Minibinder variants against a PepSY-like domain protein

The target was the beta-lactamase-inhibitor-like PepSY-like domain-containing protein.

Target sequence: MKTLIIATMAILLTTATFAQASADYATVKKDMKETNKEEASIKKEKREERKALRKLEGKQASYQAKQQFAADFDNVTNVEWKRTNYFDEATFTKDDHTMTAFYDYNNQLVGTTEVKAFTDLPASAQSTINKKYKDYSVQKVIMFDDNEDNETDMLLYGHQFDDADNYFVELQKDNKAIILQVDMLGDVSFFTNMP

Starting binder, the first template: SVEFDFIDRRFKKYFRKRFKNPDRAEKTGKKFYEEFLKWLKKNKPDLDRNLFNLFDAMLEFLDENRDLVDYYVDLDEELSASQ

Predicted starting complex, target first:
């Protein structure tokens, strides 16, 4: 009698747990589908609002990008904004370093560039450049610091590169100027001719 | 143009994030990009061709074709699971 009652309760608990898990799964799946539909509608409304604001702003950097910049950076001076075909760009000074922040079509930080010295490059990259490009003079070194939270690809010197940290080195020889890309491991590659 | 090269890569990246198979993602991304160019010419012939406008147009195109996007994502998942 007691053994049958215990076995029956165990079966009922197992059955109830299975039924509850099945109902929970169906409820979660339904809730996820409805949430996804609502998120898509909200994203569309935000896109339409951004389009209307861009129409009113014309060729100036967006107000939203400027608001996001103020949230992303503190203790900056000499802020100058520029809208390109690709980004809203803030060029500024922080801790005596010249930097540029790049904001995409969603007003989110893609990354920054900072002006660097040649000696800030990985030692192997310095050696490679001095050997392979000895007739060139270094005009500028920048470091691109990628915002890993933003999947937007970056564009520098008129060319796209994947959203990853890189150095770029401007070299000049007579009337010829080139841009080298240097990864964080110190691998040097040709990027483009200067635009 | 640089703007359209950017959008082409964005279509490939869009499907790479949603697919299991990278090669199918790239092929599907290229197909959607080519259809986007036709749609853009037909529906937005006077659009100022900056990345702000082109990306908004891309998202609009993907929203209009969400069922087809989901079909290819589900197909990639099914084909990958049969391995």
């Amino acid at each position: 009698m007691k053994t049958l009652i215990i076995a029956t309760m165990a079966i009922l608990l197992t059955t109830a747990t299975f039924a509850q898990a099945s109902a929970d799964y169906a409820t979660v799946k339904k809730d996820m589908k409805e949430t996804n539909k609502e998120e898509a509608s909200i994203k569309k409304e935000k896109r339409e609002e951004r389009k209307a604001l861009r129409k009113l702003e014309g060729k100036q950097a967006s107000y939203q990008a400027k608001q996001q910049f103020a949230a992303d950076f503190d203790n900056v001076t000499n802020v100058e904004w520029k809208r390109t075909n690709y980004f809203d760009e803030a060029t500024f000074t922080k801790d005596d370093h010249t930097m540029t922040a790049f904001y995409d079509y969603n007003n989110q930080l893609v990354g920054t560039t900072e002006v660097k010295a040649f000696t800030d490059l990985p030692a192997s990259a310095q050696s490679t450049i001095n050997k392979k490009y000895k007739d060139y003079s270094v005009q500028k070194v920048i470091m691109f610091d990628d915002n890993e939270d933003n999947e937007t690809d970056m564009l520098l010197y008129g060319h796209q590169f994947d959203d990853a940290d890189n150095y770029f080195v401007e070299l000049q020889k007579d009337n010829k100027a080139i841009i080298l890309q240097v990864d964080m491991l110190g691998d040097v590659s040709f990027f483009t001719n200067m635009p | 143009s640089v703007e359209f090269d950017f959008i082409d890569r964005r279509f490939k990246k869009y499907f790479r994030k949603r697919f299991k198979n990278p090669d199918r993602a790239e092929k599907t991304g290229k197909k959607f990009y080519e259809e986007f160019l036709k749609w853009l010419k037909k529906n937005k012939p006077d659009l100022d061709r900056n990345l702000f406008n082109l990306f908004d147009a891309m998202l609009e195109f993907l929203d209009e074709n969400r069922d087809l996007v989901d079909y290819y994502v589900d197909l990639d998942e099914e084909l990958s699971a049969s391995q």

All structures and effects on binding were computed, and none was tested by experiment.

With the substitutions D56T and E60D, the binder was predicted to bind the target less well. In the template, these helix 3 residues formed salt bridges, D56 with target R54 and E60 with target K51. The variant could not be placed reliably on the target, so neither change could be singled out, and both were dropped.

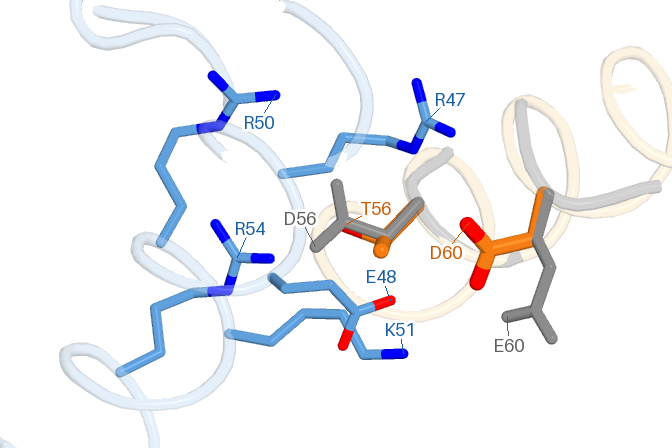
D56T and E60D, with old side chains in gray, new ones in orange, and target R47, E48, R50, K51 and R54 in blue. Here and below, any dashes link polar atoms that lie close in one sampled model; the text counts only contacts that most of the models share.

For predicted binding, K13G with F55H was of little consequence. Glycine in helix 1 gave up the lysine's salt bridges to target D153 and D163 and its hydrogen bond to the target E151 backbone. In helix 3, histidine lay against target Y105 as phenylalanine had. The lysine's contacts therefore seemed dispensable in this pairing. The template was unchanged.

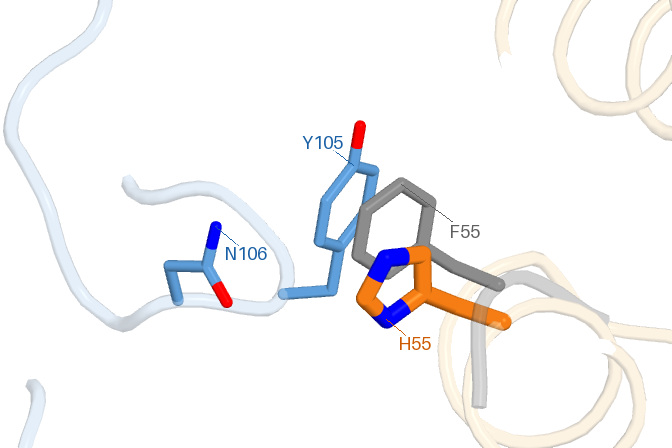
F55H, with target Y105 and N106.

E3L gave a better binder in the prediction. The helix 1 glutamate had both hydrogen-bonded to target Y86 and rested against it. Leucine kept only the packing, and binder F52 lost contact with target N85. A nonpolar side chain probably suited the tyrosine ring better than a partly buried charge. This variant became the template.

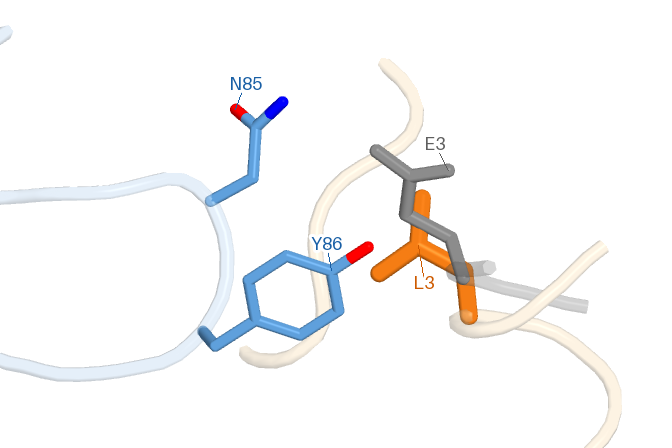
E3L, with target N85 and Y86.

When D5S was made, the binder was expected to bind far worse, and the template was kept. D5, in helix 1, had only grazed target Q160, and the variant had no dependable bound structure. The contacts did not explain so large a loss.

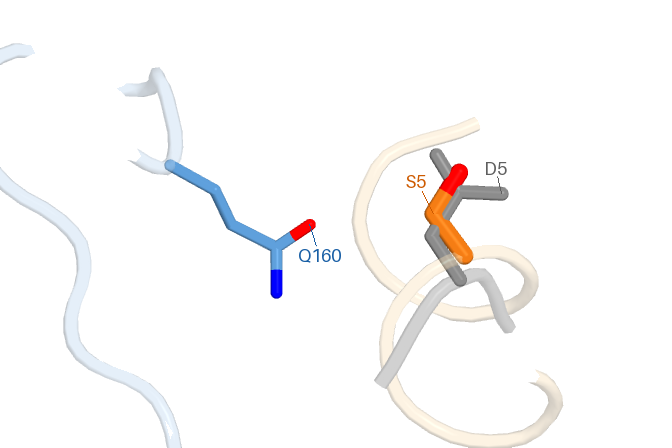
D5S, with target Q160.

For modeled binding, L51Y with D56F was very harmful. In helix 3, L51 had packed against target Y86 and shared a backbone hydrogen bond with target N85, while D56 paired with target R50 and R54. The new contacts were uncertain. Crowding by tyrosine or loss of the acid beside the arginines could have been responsible, and neither substitution was kept.

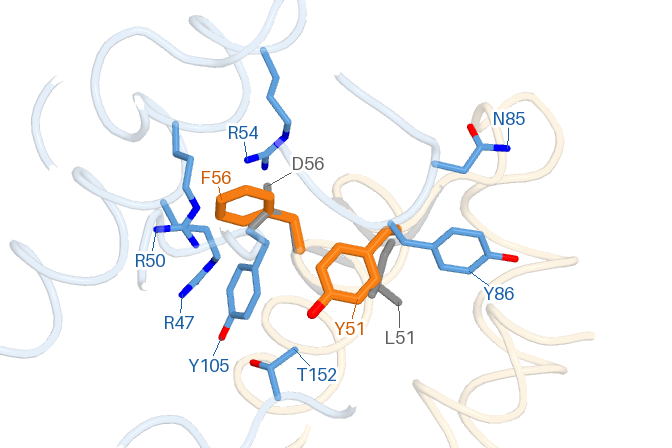
L51Y and D56F, with target residues including R50, R54, N85 and Y86.

D5G with L51V made a much worse predicted binder, with no clear position on the target, and was set aside. D5 had scarcely reached target Q160, whereas L51 had engaged target N85 and Y86. Glycine and beta-branched valine both tend to weaken helices, so either might have disturbed the binder's local shape.

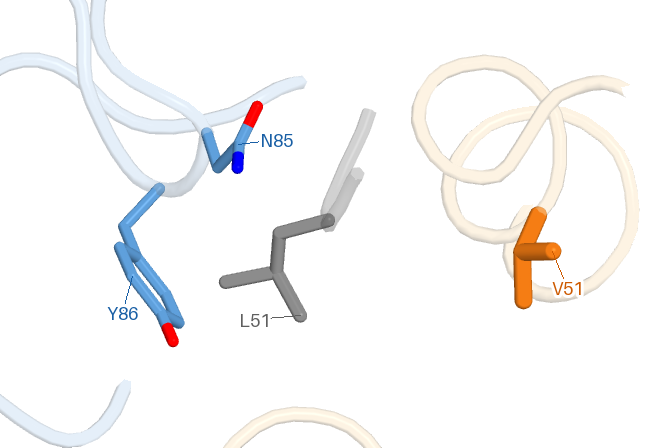
L51V, with target N85 and Y86.

With F52Y alone, the binder was predicted to bind far worse. F52, in helix 3, had nestled among target R54, R83, Y86, F87, D88 and Y105. Although the tyrosine's contacts could not be established, it added only a hydroxyl, suggesting that this pocket lacked room or a hydrogen-bond partner for one. The template retained F52.

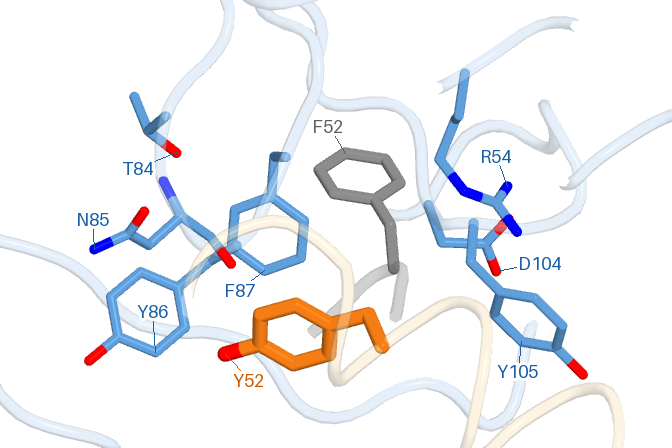
F52Y, with target residues including R54, Y86, F87 and Y105.

For computed binding, K13R with E60D was strongly detrimental. K13 had contacted target D153 and the E151 backbone, and E60 had formed a salt bridge with target K51. Both substitutions preserved charge while altering reach, but without a trustworthy model of the complex the cause remained open. The template stayed as it was.

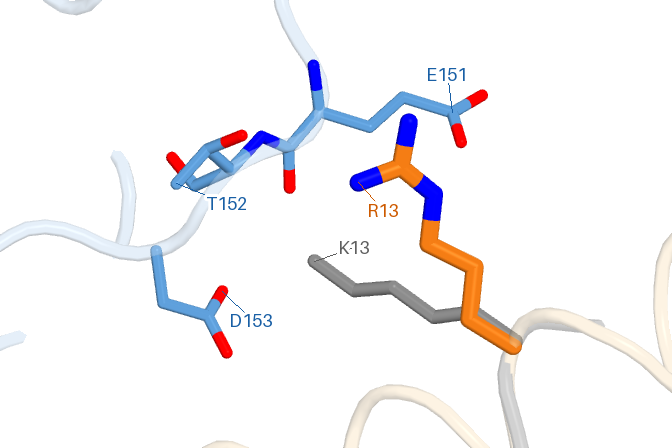
K13R, with target E151, T152 and D153.

N50Q with F55W yielded a far poorer binder in the prediction and was not carried forward. N50, in the loop before helix 3, had rested on target N85, and F55 on target Y105. Both replacements were larger and may have overfilled their sites, though where they sat was unresolved.

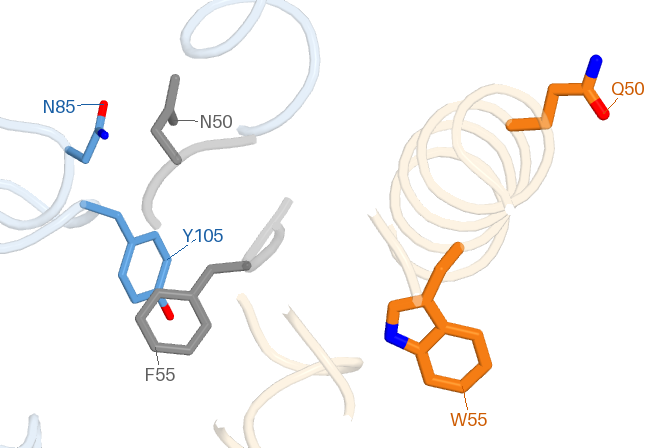
N50Q and F55W, with target N85 and Y105.

When L3F and R49E were made together, the binder was expected to bind about equally well. Phenylalanine kept the contact with target Y86 and added target N85, which binder loop residue 49 only brushed with either charge. Elsewhere, binder R9 gained a salt bridge to target D162, and binder F6 lost contact with target Y86. The template remained in place.

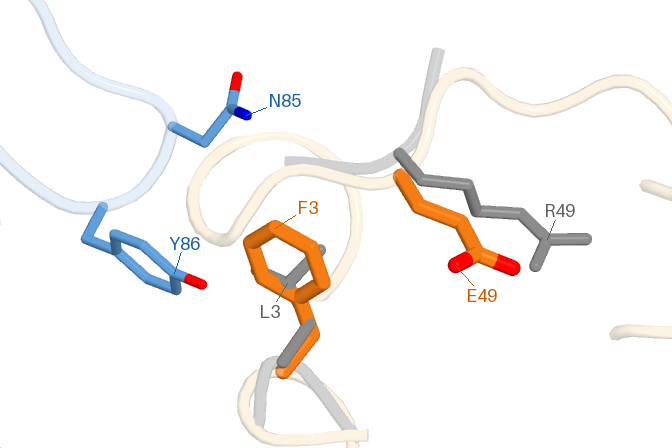
L3F and R49E, with target N85 and Y86.

For predicted binding, R9Q with F52L was very damaging, and the pair was discarded. R9, in helix 1, had made a salt bridge to target D153 and a hydrogen bond to target Q160. No reliable binding arrangement emerged. Leucine may have underfilled the pocket that held F52, but its effect could not be separated from that of R9Q.

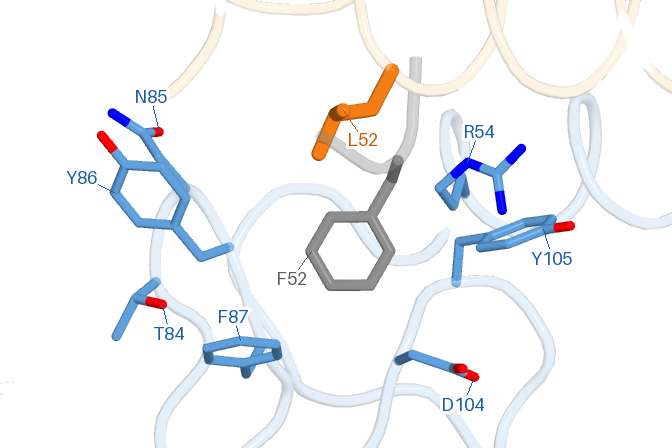
F52L, with target residues including R54, Y86, F87 and Y105.

K13H with K17Y produced a much weaker modeled binder of uncertain orientation. The helix 1 lysines had formed salt bridges, K13 with target D153 and K17 with target E151. Since the variant with K13G was tolerated, the cost may have come from losing K17, losing both charges or adding rings. The template kept both lysines.

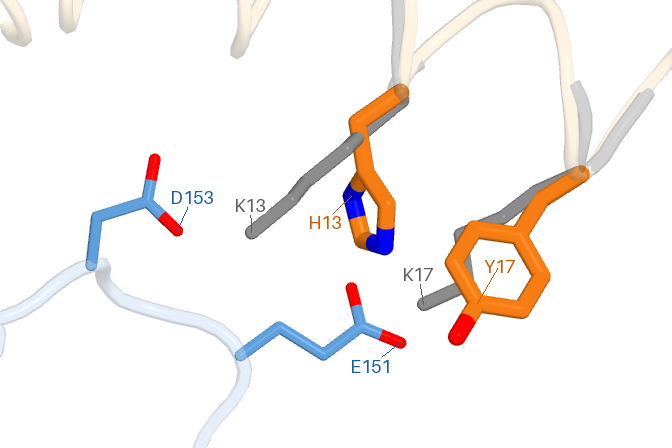
K13H and K17Y, with target E151 and D153.

With R49L and E60D, the binder was predicted to bind far better, and this variant became the template. Leucine, like arginine, hardly touched target N85. D60 kept the salt bridge to target K51 and added one to target R47, despite lying near the like charge of target E48. Binder F52 also gained contact with target D104. The new charge pairing may have helped, but E60D had also appeared in two poorer variants, so the gain could be credited only to the pair.

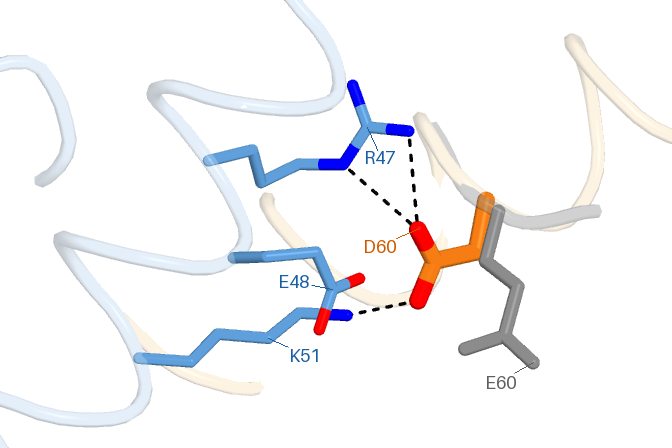
E60D, with target R47, E48 and K51.

For modeled binding, R10Y was severely harmful and was not adopted. R10, in helix 1, had hydrogen-bonded to target Y105 and T152. The variant's placement was unclear, but a rigid, neutral ring probably could not replace a flexible, positive hydrogen-bond donor near this acidic target loop.

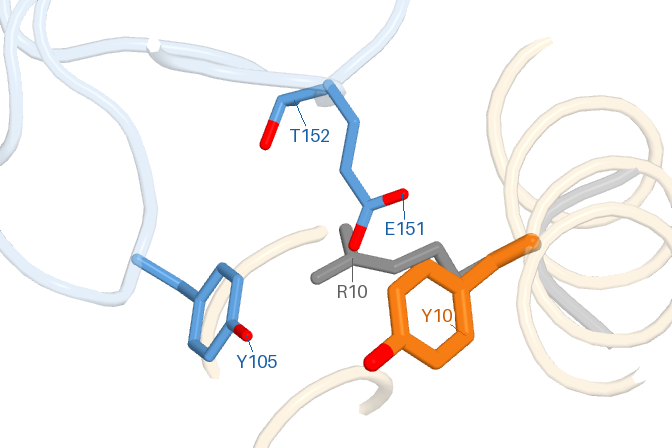
R10Y, with target Y105, E151 and T152.

R9N with L59E gave a better predicted binder and became the template. Asparagine replaced the arginine's salt bridges to target D153 and D162 with a hydrogen bond to D153. In helix 3, L59 had merely leaned on target R47. Glutamate kept that contact, formed salt bridges with target R47 and R50, and both packed against and hydrogen-bonded to target Y105. Matching the arginines with an acid plausibly drove the gain, although neither substitution was tried alone.

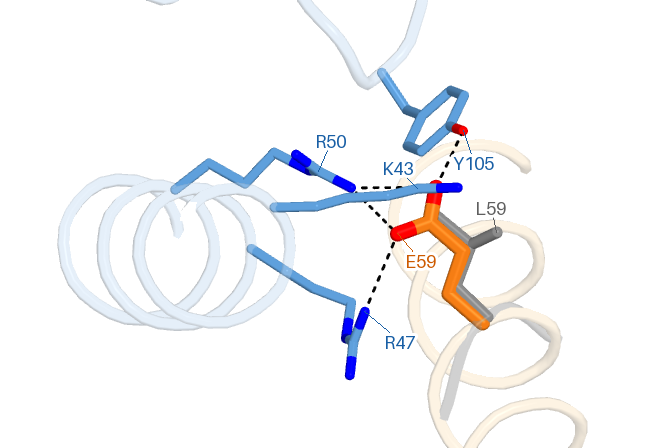
L59E, with target K43, R47, R50 and Y105.

When F6M and N53D were made, the binder was expected to bind about as well as the template, which was retained. In helix 1, methionine kept the contacts with target Y86, D153, L155 and Q160 but lost F87 and M154. In helix 3, aspartate turned a hydrogen bond with target R54 into a salt bridge. Binder V2 also reached target L155, and binder N9 hydrogen-bonded to target Q160. Gains and losses may have canceled.

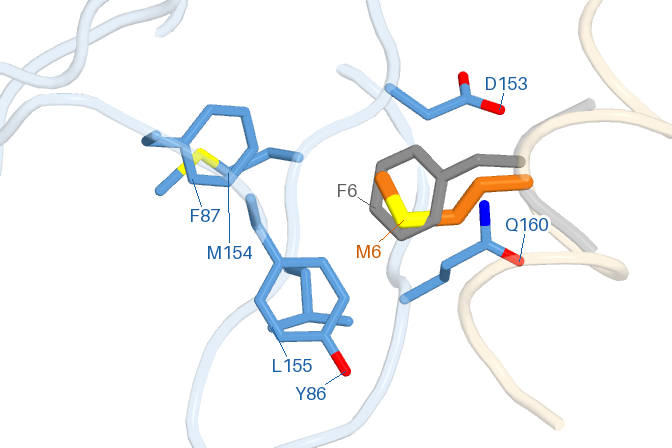
F6M, with target Y86, F87, D153, M154, L155 and Q160.

For computed binding, F52Q was highly unfavorable. Glutamine still touched target R54 and Y105 but lost target R83, Y86, F87 and D88, and a new contact between binder V2 and target L155 did not compensate. As with tyrosine and leucine, the result suggested a pocket suited to both the shape and the nonpolar surface of phenylalanine. F52 stayed.

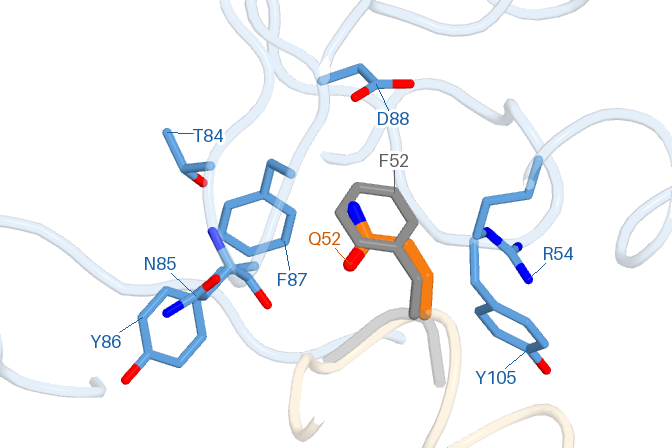
F52Q, with target residues including R54, Y86, F87, D88 and Y105.

E59W made a far worse binder in the prediction and was left out. E59 had formed salt bridges with target R47 and R50 and a hydrogen bond with target Y105. The tryptophan's contacts could not be determined, but lost charge, added bulk or both were likely causes.

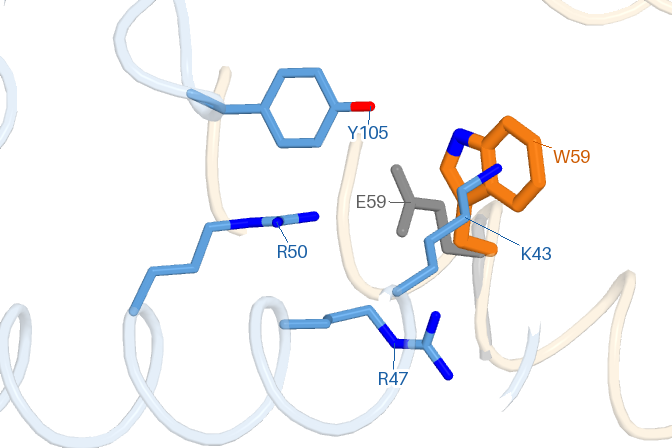
E59W, with target K43, R47, R50 and Y105.

The best design overall carried E3L, R9N, R49L, L59E and E60D. It was predicted to bind far better than the starting binder, and its interface was modeled with confidence.

Final sequence: SVLFDFIDNRFKKYFRKRFKNPDRAEKTGKKFYEEFLKWLKKNKPDLDLNLFNLFDAMEDFLDENRDLVDYYVDLDEELSASQ

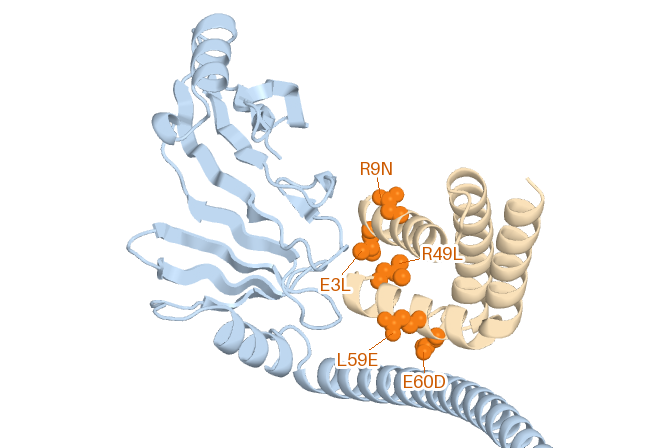
The final complex, with the target in pale blue, the binder in pale orange and the side chains that differ from the start as orange spheres.

Overall, the predictions favored nonpolar side chains against the target's aromatic residues Y86, F87 and Y105. Binder position 52 called most clearly for phenylalanine, since tyrosine and glutamine each caused a large loss alone. Around it in the final design, binder L51 met target N85 and Y86, binder F55 met target Y105, and binder F6 spanned target Y86, F87 and D153 to L155. Position 3 favored leucine over glutamate. Phenylalanine at 3, methionine at 6 and histidine at 55 were tolerated in paired substitutions.

On either side of this center, the predictions favored complementary charge. The helix 3 acids D56, E59, D60 and D63 faced the basic target helix bearing R47, R50, K51 and R54. From helix 1, the basic R10, K13 and K17 and the polar N9 faced the acidic target loop from E151 to D153, although positive charge did not appear essential at 9 or 13 individually.

The predictions argued against replacing F52, putting large aromatic rings at binder positions 10 or 59, and changing D5 despite its slight contact. Evidence from paired substitutions alone also counseled against removing the acid at 56, replacing L51, enlarging N50 and F55 together, or giving up both K13 and K17.